# Side-chain replacements in an antibody Fv against pyocin activator protein PrtN

The chosen site on PrtN, a pyocin activator protein from Xanthomonadales, posed a problem of mixed chemistry. Its helices and loops placed acidic, basic and hydrophobic side chains beside exposed backbone, so a binder had to cover nonpolar surface while satisfying nearby polar groups. All structures and binding effects below were computed, and none of the antibodies was made or assayed.

Target sequence: MGSKSLEQRLLDSLLSNWGYVMGSAGLRQALGFSSQAALRVAIATRRVPFQVFPIEGRKGPFALTHDVADWLASRGAPPEDEKLPPRRNRARQKST

Starting Fv: VH: EVQLQESGPSLVKPSQTLSLTCSVTGDSSGRDQLSWIRKFPGNKLEYMGYINYRGRTYYHPSLKSRISITRDTSKNQYYLQLNSVTTEDTATYYCASGGLRVWGAGTTVTVSS VL: DIVLTQSPATLSVTPGDSVSLSCRASQSVGKSLHWYQQKSHESPRLLIKYASIRMSGIPSRFSGSGSGTDFTLSINSVETEDFGMYFCQQSYETPYTFGGGTKLEIK

Backbone model:
Amino acid sequence: MGSKSLEQRLLDSLLSNWGYVMGSAGLRQALGFSSQAALRVAIATRRVPFQVFPIEGRKGPFALTHDVADWLASRGAPPEDEKLPPRRNRARQKST
Amino acid sequence: EVQLQESGPSLVKPSQTLSLTCSVTGDSSGRDQLSWIRKFPGNKLEYMGYINYRGRTYYHPSLKSRISITRDTSKNQYYLQLNSVTTEDTATYYCASGGLRVWGAGTTVTVSS
Amino acid sequence: DIVLTQSPATLSVTPGDSVSLSCRASQSVGKSLHWYQQKSHESPRLLIKYASIRMSGIPSRFSGSGSGTDFTLSINSVETEDFGMYFCQQSYETPYTFGGGTKLEIK
Repeated sequence: MGSKSLEQRLLDSLLSNWGYVMGSAGLRQALGFSSQAALRVAIATRRVPFQVFPIEGRKGPFALTHDVADWLASRGAPPEDEKLPPRRNRARQKST
Repeated sequence: EVQLQESGPSLVKPSQTLSLTCSVTGDSSGRDQLSWIRKFPGNKLEYMGYINYRGRTYYHPSLKSRISITRDTSKNQYYLQLNSVTTEDTATYYCASGGLRVWGAGTTVTVSS
Repeated sequence: DIVLTQSPATLSVTPGDSVSLSCRASQSVGKSLHWYQQKSHESPRLLIKYASIRMSGIPSRFSGSGSGTDFTLSINSVETEDFGMYFCQQSYETPYTFGGGTKLEIK
């Protein structure tokens, strides 16, 4: 068995957590936004580099999970444990 | 809008080190993964490895003992070093960024006595 | 290593024909199979990612399909600018590998 690529592990994780279409909660978490308002601002200002679309009757923005994975992988995102920027609702730390 | 350009010698003697530079210009986030790929005579492509924005590298296992990919963030340049070349390393070398979305023009390197 | 086998090696067609190019993987790569075009004297150009996602700026006559081991790139009504080499590439497993290519040429 060969070694799954870091790109593939990222895609598998996103698909497992969110399926083929990611809504606002998944997008916020995967992209590291601290709030829905921050995500909406990023979408409105075109700072999200993949297509985001509405679904009639459903709340929030949506994106194809493969588009999200493709963008994250193209940036060399960390493999597993590290959070994606800019997800910083926990600024520094509170331990000494 | 990102542009990539490879540069370096077109002829290298066997047993020497091949050194290439990839210069990145245009509107880049500075966070894209940079890959090296080569195309042998006969249209065979080989993915050689990458370096990401944090400096982590990946190398093709068959090259791992003699390849090095590095970067100079102040110059927005990336470097490929391939040691102990043989005629089998004759190829056109490309750099590519963004998950292979943007490729440089390529530079042909011949390894010959 | 995952071997990608492209067929046919050469495909001779007249502009206006519709064609299908095949890429077969030696083991499953899920949907992590991508298609590139390389015209004479140019660098490769990404056409399709993840089997079926057409990249921005790529004409709608190009489409991709498949999953697992069998993948197809389809070109509806080939235009003169489409002649050149086509390569598939997998990103499921390291080392990443490319197919041997299909040359699309004018009959």

Numbering is sequential along each chain rather than following an antibody scheme. Binder residues are marked HC (heavy chain) or LC (light chain), and unmarked residues belong to the target. Each trial was built on and compared with the current lead, initially the starting Fv.

## Trial 1. HC Y53W/LC Y50Q

This pair was predicted to diminish binding sharply and was dropped. In CDR-L2, LC Tyr50 had hydrogen-bonded to Glu7 and lain against Leu11, His66 and Asp70, whereas HC Tyr53 in CDR-H2 only grazed Arg75, Gly76 and Pro78. The variant could not be placed reliably. Losing the light-chain ring or enlarging the heavy-chain one could have been responsible.

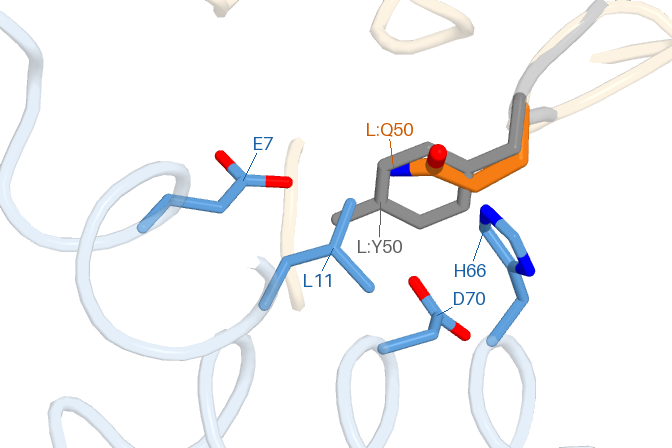
LC Y50Q overlaid on the lead's pose near Glu7, Leu11, His66 and Asp70, with the old side chain gray, the new one orange and target residues blue. These views use one predicted model apiece and draw its polar contacts as dashes; the discussion ignores those that don't recur across predictions.

## Trial 2. LC Y92R/Y96A

The double replacement in CDR-L3 was far inferior by the score. LC Tyr92 had packed against Lys4 and Gln8 and shared a backbone hydrogen bond with Ser5, on which LC Tyr96 also rested. No dependable pose emerged, perhaps because the target's N-terminal segment lost both aromatic supports.

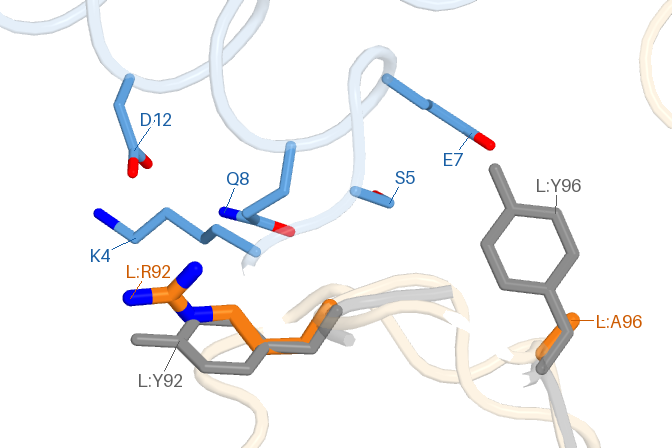
LC Y92R/Y96A overlaid on the lead's pose beside Lys4, Ser5, Glu7, Gln8 and Asp12.

## Trial 3. LC E93M

Predicted binding was essentially unchanged, and the lead was retained. Methionine lay against Gly2 and Ser3 just as glutamate had, suggesting that this CDR-L3 position did not need a negative charge.

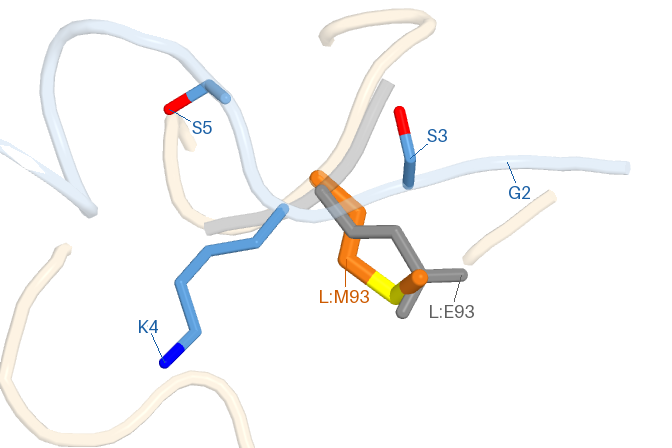
LC E93M with Gly2, Ser3, Lys4 and Ser5.

## Trial 4. LC Y92Q

Glutamine here was predicted to diminish binding greatly. The complex became uncertain even with LC Tyr96 intact. Since glutamine could in principle keep the backbone bond to Ser5, the likelier loss was the ring's broad contact with Lys4 and Gln8.

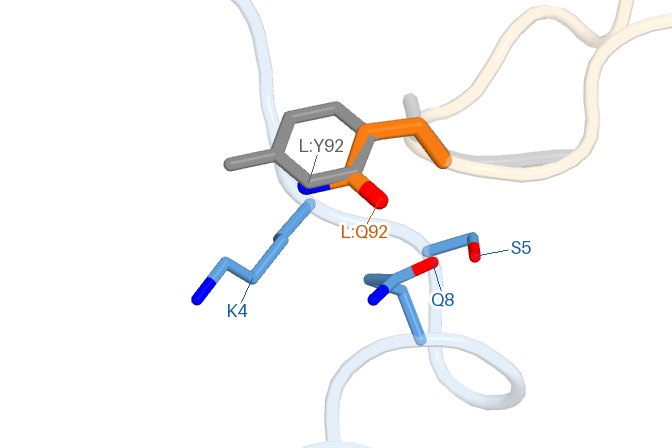
LC Y92Q superimposed on the lead's pose near Lys4, Ser5 and Gln8.

## Trial 5. LC S32Y

By the score, this CDR-L1 replacement was markedly inferior. LC Ser32 had hydrogen-bonded to Gln8, and the variant yielded no trustworthy arrangement. Tyrosine also carries a hydroxyl, but holds it much farther out on a ring that may have crowded the target helix.

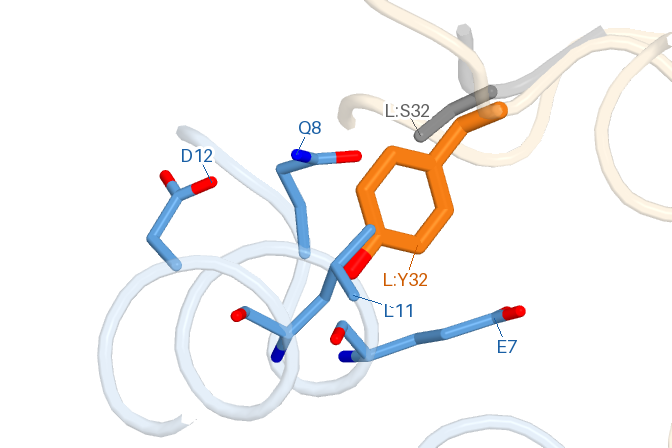
LC S32Y superimposed on the lead's pose near Glu7, Gln8, Leu11 and Asp12.

## Trial 6. HC R101L/LC I53L

Together these were predicted to diminish binding. HC Arg101 in CDR-H3 had formed a salt bridge with Asp70, which leucine cannot do, and LC Ile53 in CDR-L2 had rested on His66. With the pose unresolved, the lost charge could not be separated from the altered side-chain branching.

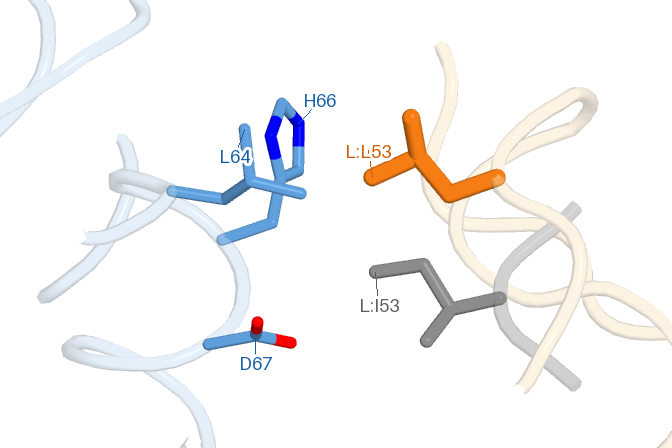
LC I53L beside Leu64, His66 and Asp67.

## Trial 7. HC Y53T

Threonine was predicted to boost binding greatly, and the variant became the current lead. Where tyrosine had made only glancing contact, HC Thr53 hydrogen-bonded to the backbone of Ser74 through both its main chain and its hydroxyl. The smaller side chain plausibly let CDR-H2 approach more closely.

The pose shifted as well. HC Arg54 settled against Arg75, LC framework residue Lys49 traded its packing and salt bridge with Asp70 for contact with His66, and LC Tyr50 switched its hydrogen bond from Glu7 to Asp70.

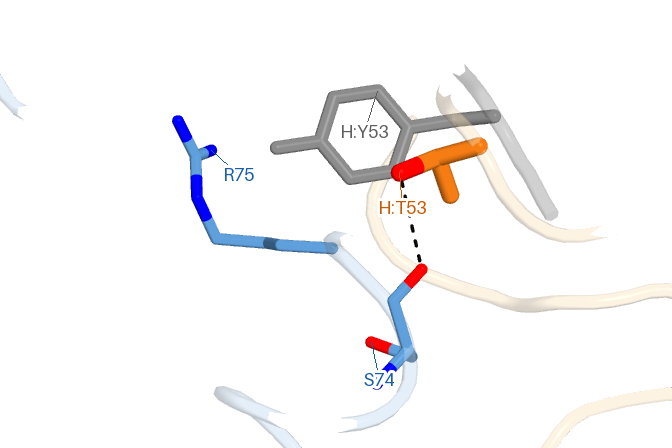
HC Y53T near Ser74 and Arg75, with the previous binder laid onto the new pose.

## Trial 8. LC Y50S

The serine variant was far inferior to the new lead by the score and had no well-defined pose. LC Tyr50 had covered His66 and Asp70 while hydrogen-bonding to the latter. Serine kept a hydroxyl but probably lacked the reach and surface for either role.

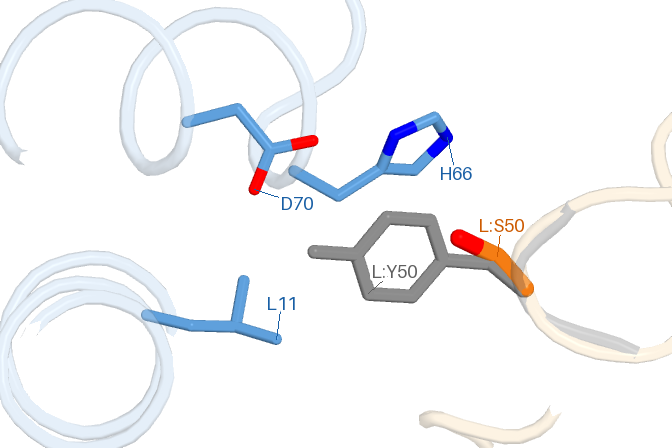
LC Y50S overlaid on the lead's pose near Leu11, His66 and Asp70.

## Trial 9. HC Q33I

A large loss of binding was predicted for this CDR-H1 replacement. Glutamine had only brushed Ala73 and Ser74, while isoleucine packed on Ser74 and Gly76 and made a backbone bond with Ser74. The pose moved, however. HC Arg101 and LC Lys49 gained salt bridges to Asp70, but HC Thr53 lost its bonds to Ser74 and HC Arg54 left Arg75. The CDR-H2 contacts were apparently worth more than those gained.

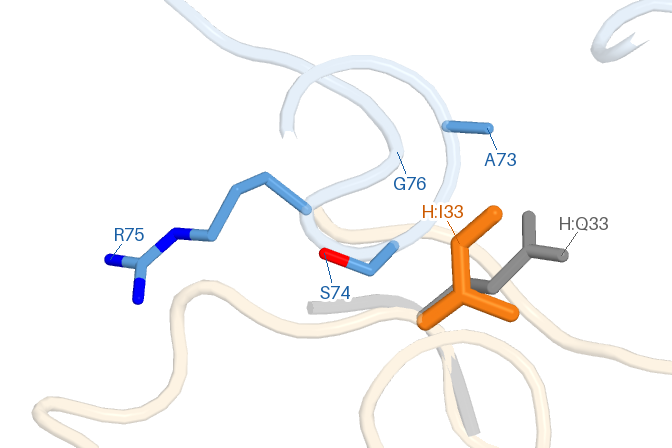
HC Q33I among Ala73, Ser74, Arg75 and Gly76, with the previous binder laid onto the new pose.

## Trial 10. LC Y50F

Phenylalanine, too, was predicted to diminish binding severely, and no reliable complex was obtained. It preserved the ring but lacked the hydroxyl that had bonded to Asp70. Taken with the serine result, this implied that the position needed both features.

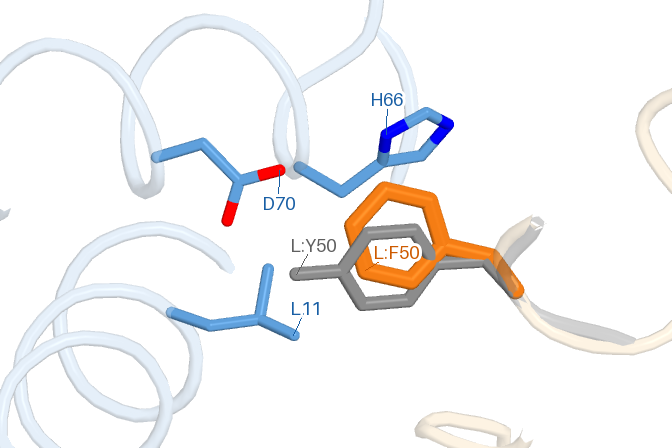
LC Y50F overlaid on the lead's pose beside Leu11, His66 and Asp70.

## Trial 11. LC S91D/Y92D

The paired aspartates proved far inferior by the score, leaving the binding mode undetermined. Both original residues had hydrogen-bonded to Ser5 through the backbone, and LC Tyr92 had covered Lys4 and Gln8. Loss of that ring again offered an explanation, possibly compounded by placing negative charge near Glu7.

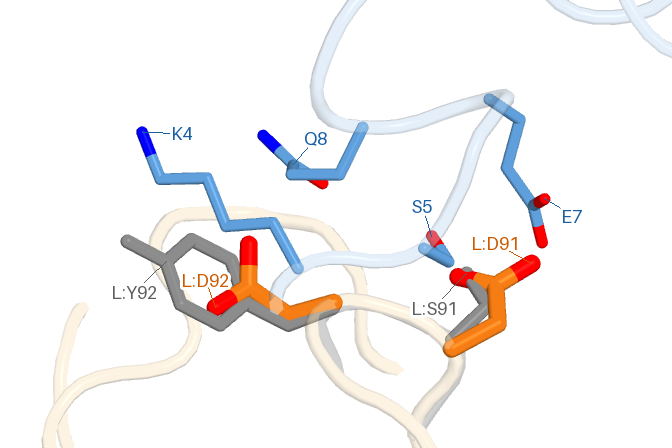
LC S91D/Y92D superimposed on the lead's pose near Lys4, Ser5, Glu7 and Gln8.

## Trial 12. HC R31Q/LC E93M

This combination was predicted to boost binding and was carried forward. The contacts did not explain why: neither arginine nor glutamine at HC 31 in CDR-H1 touched the target consistently, and LC Met93 kept the packing on Gly2 and Ser3. LC E93M alone had been neutral, hinting at a contribution from HC R31Q, but that comparison involved an earlier lead.

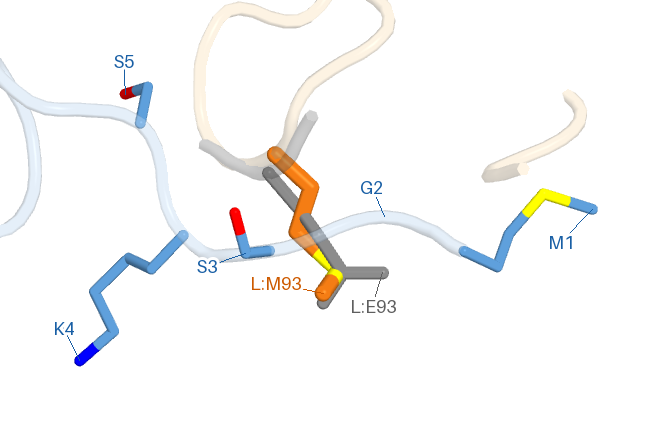
LC E93M alongside Met1, Gly2, Ser3, Lys4 and Ser5.

## Trial 13. HC Q33R/R56S

Superior by the score, this pair became the current lead. HC Gln33 had rested on Ser74, whereas arginine packed on Ala73 and Ser74 and reached Glu7 to form a salt bridge. Its length and charge, both absent in isoleucine, seemed to suit the site. HC 56 in CDR-H2 had no stable contact before or after, although the replacements were not assessed separately.

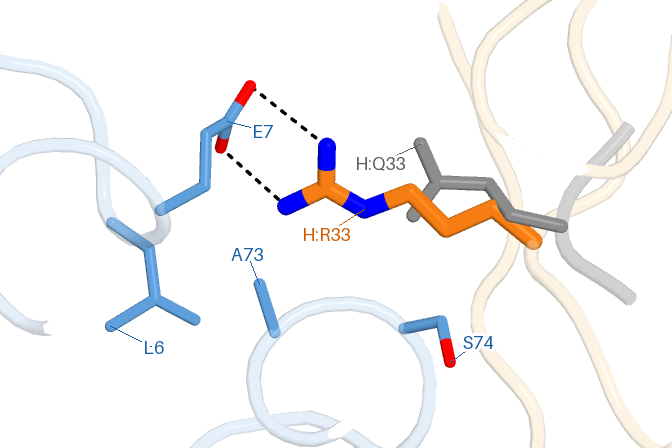
HC Q33R with Leu6, Glu7, Ala73 and Ser74.

## Trial 14. HC D32Y

Tyrosine was predicted to boost binding further and was kept. The CDR-H1 aspartate had scarcely touched Ser74, but the ring packed against Pro49, Trp71 and Ser74, probably a better match for this largely nonpolar patch. HC Gln31 also gained packing on Pro49 and a backbone hydrogen bond to Trp71, while HC Arg33 gained one to Ser74.

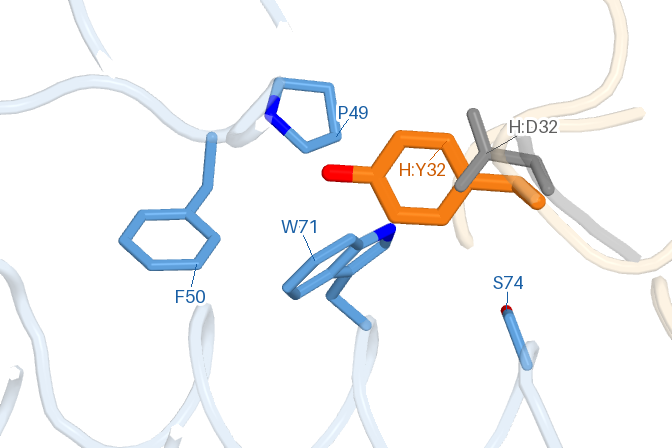
HC D32Y with Pro49, Phe50, Trp71 and Ser74.

## Trial 15. HC S28T

The score was practically unmoved, so the lead stood. Serine and threonine at this CDR-H1 position both merely grazed Pro49, and the extra methyl group found no new contact.

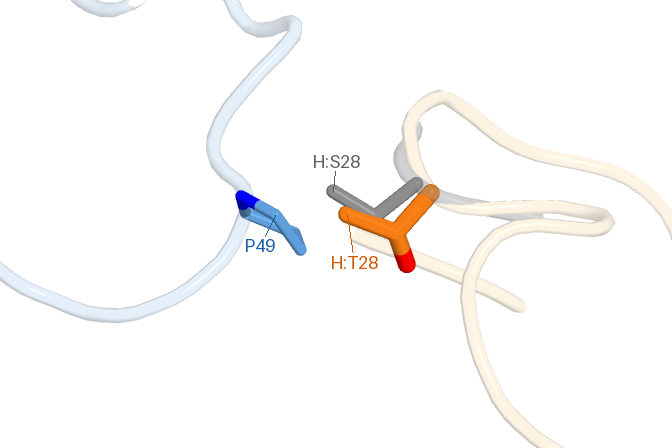
HC S28T beside Pro49.

## The final design and what the target favored

The best design was that of trial 14, carrying HC R31Q/D32Y/Q33R/Y53T/R56S and LC E93M. It was far superior to the starting Fv by the score, and its interface was predicted with confidence.

Final Fv: VH: EVQLQESGPSLVKPSQTLSLTCSVTGDSSGQYRLSWIRKFPGNKLEYMGYINTRGSTYYHPSLKSRISITRDTSKNQYYLQLNSVTTEDTATYYCASGGLRVWGAGTTVTVSS VL: DIVLTQSPATLSVTPGDSVSLSCRASQSVGKSLHWYQQKSHESPRLLIKYASIRMSGIPSRFSGSGSGTDFTLSINSVETEDFGMYFCQQSYMTPYTFGGGTKLEIK

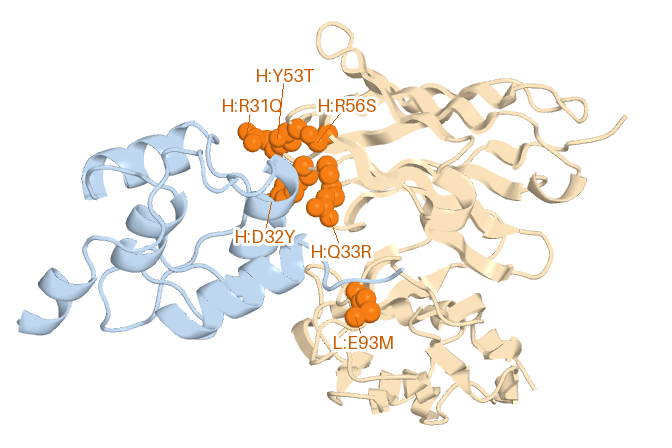
The whole final complex, with the target pale blue, the binder pale orange and side chains that differ from the start as orange spheres.

On the light chain, the predictions favored keeping LC Tyr50, with its ring on Leu11 and His66 and its hydroxyl at Asp70, LC Tyr92 against Lys4 and Gln8, and the small, polar LC Ser32 beside Gln8. LC Ser91, Thr94 and Tyr96 helped hold the target's N-terminal segment, while LC 93 accepted glutamate or methionine.

On the heavy chain, they favored a small hydrogen-bonding residue at HC 53 facing the Ser74 backbone, an aromatic ring at HC 32 over Pro49 and Trp71, and probably a long cation at HC 33 reaching Glu7. Salt bridges from HC Asp27 to Arg46 and from LC Lys49 to Asp67 also appeared in the final model, though neither was probed.

The predictions argued against replacing LC Tyr50 or Tyr92, adding bulk at LC 32, or placing isoleucine at HC 33, where new contacts came at the expense of the CDR-H2 hold on Ser74 and Arg75.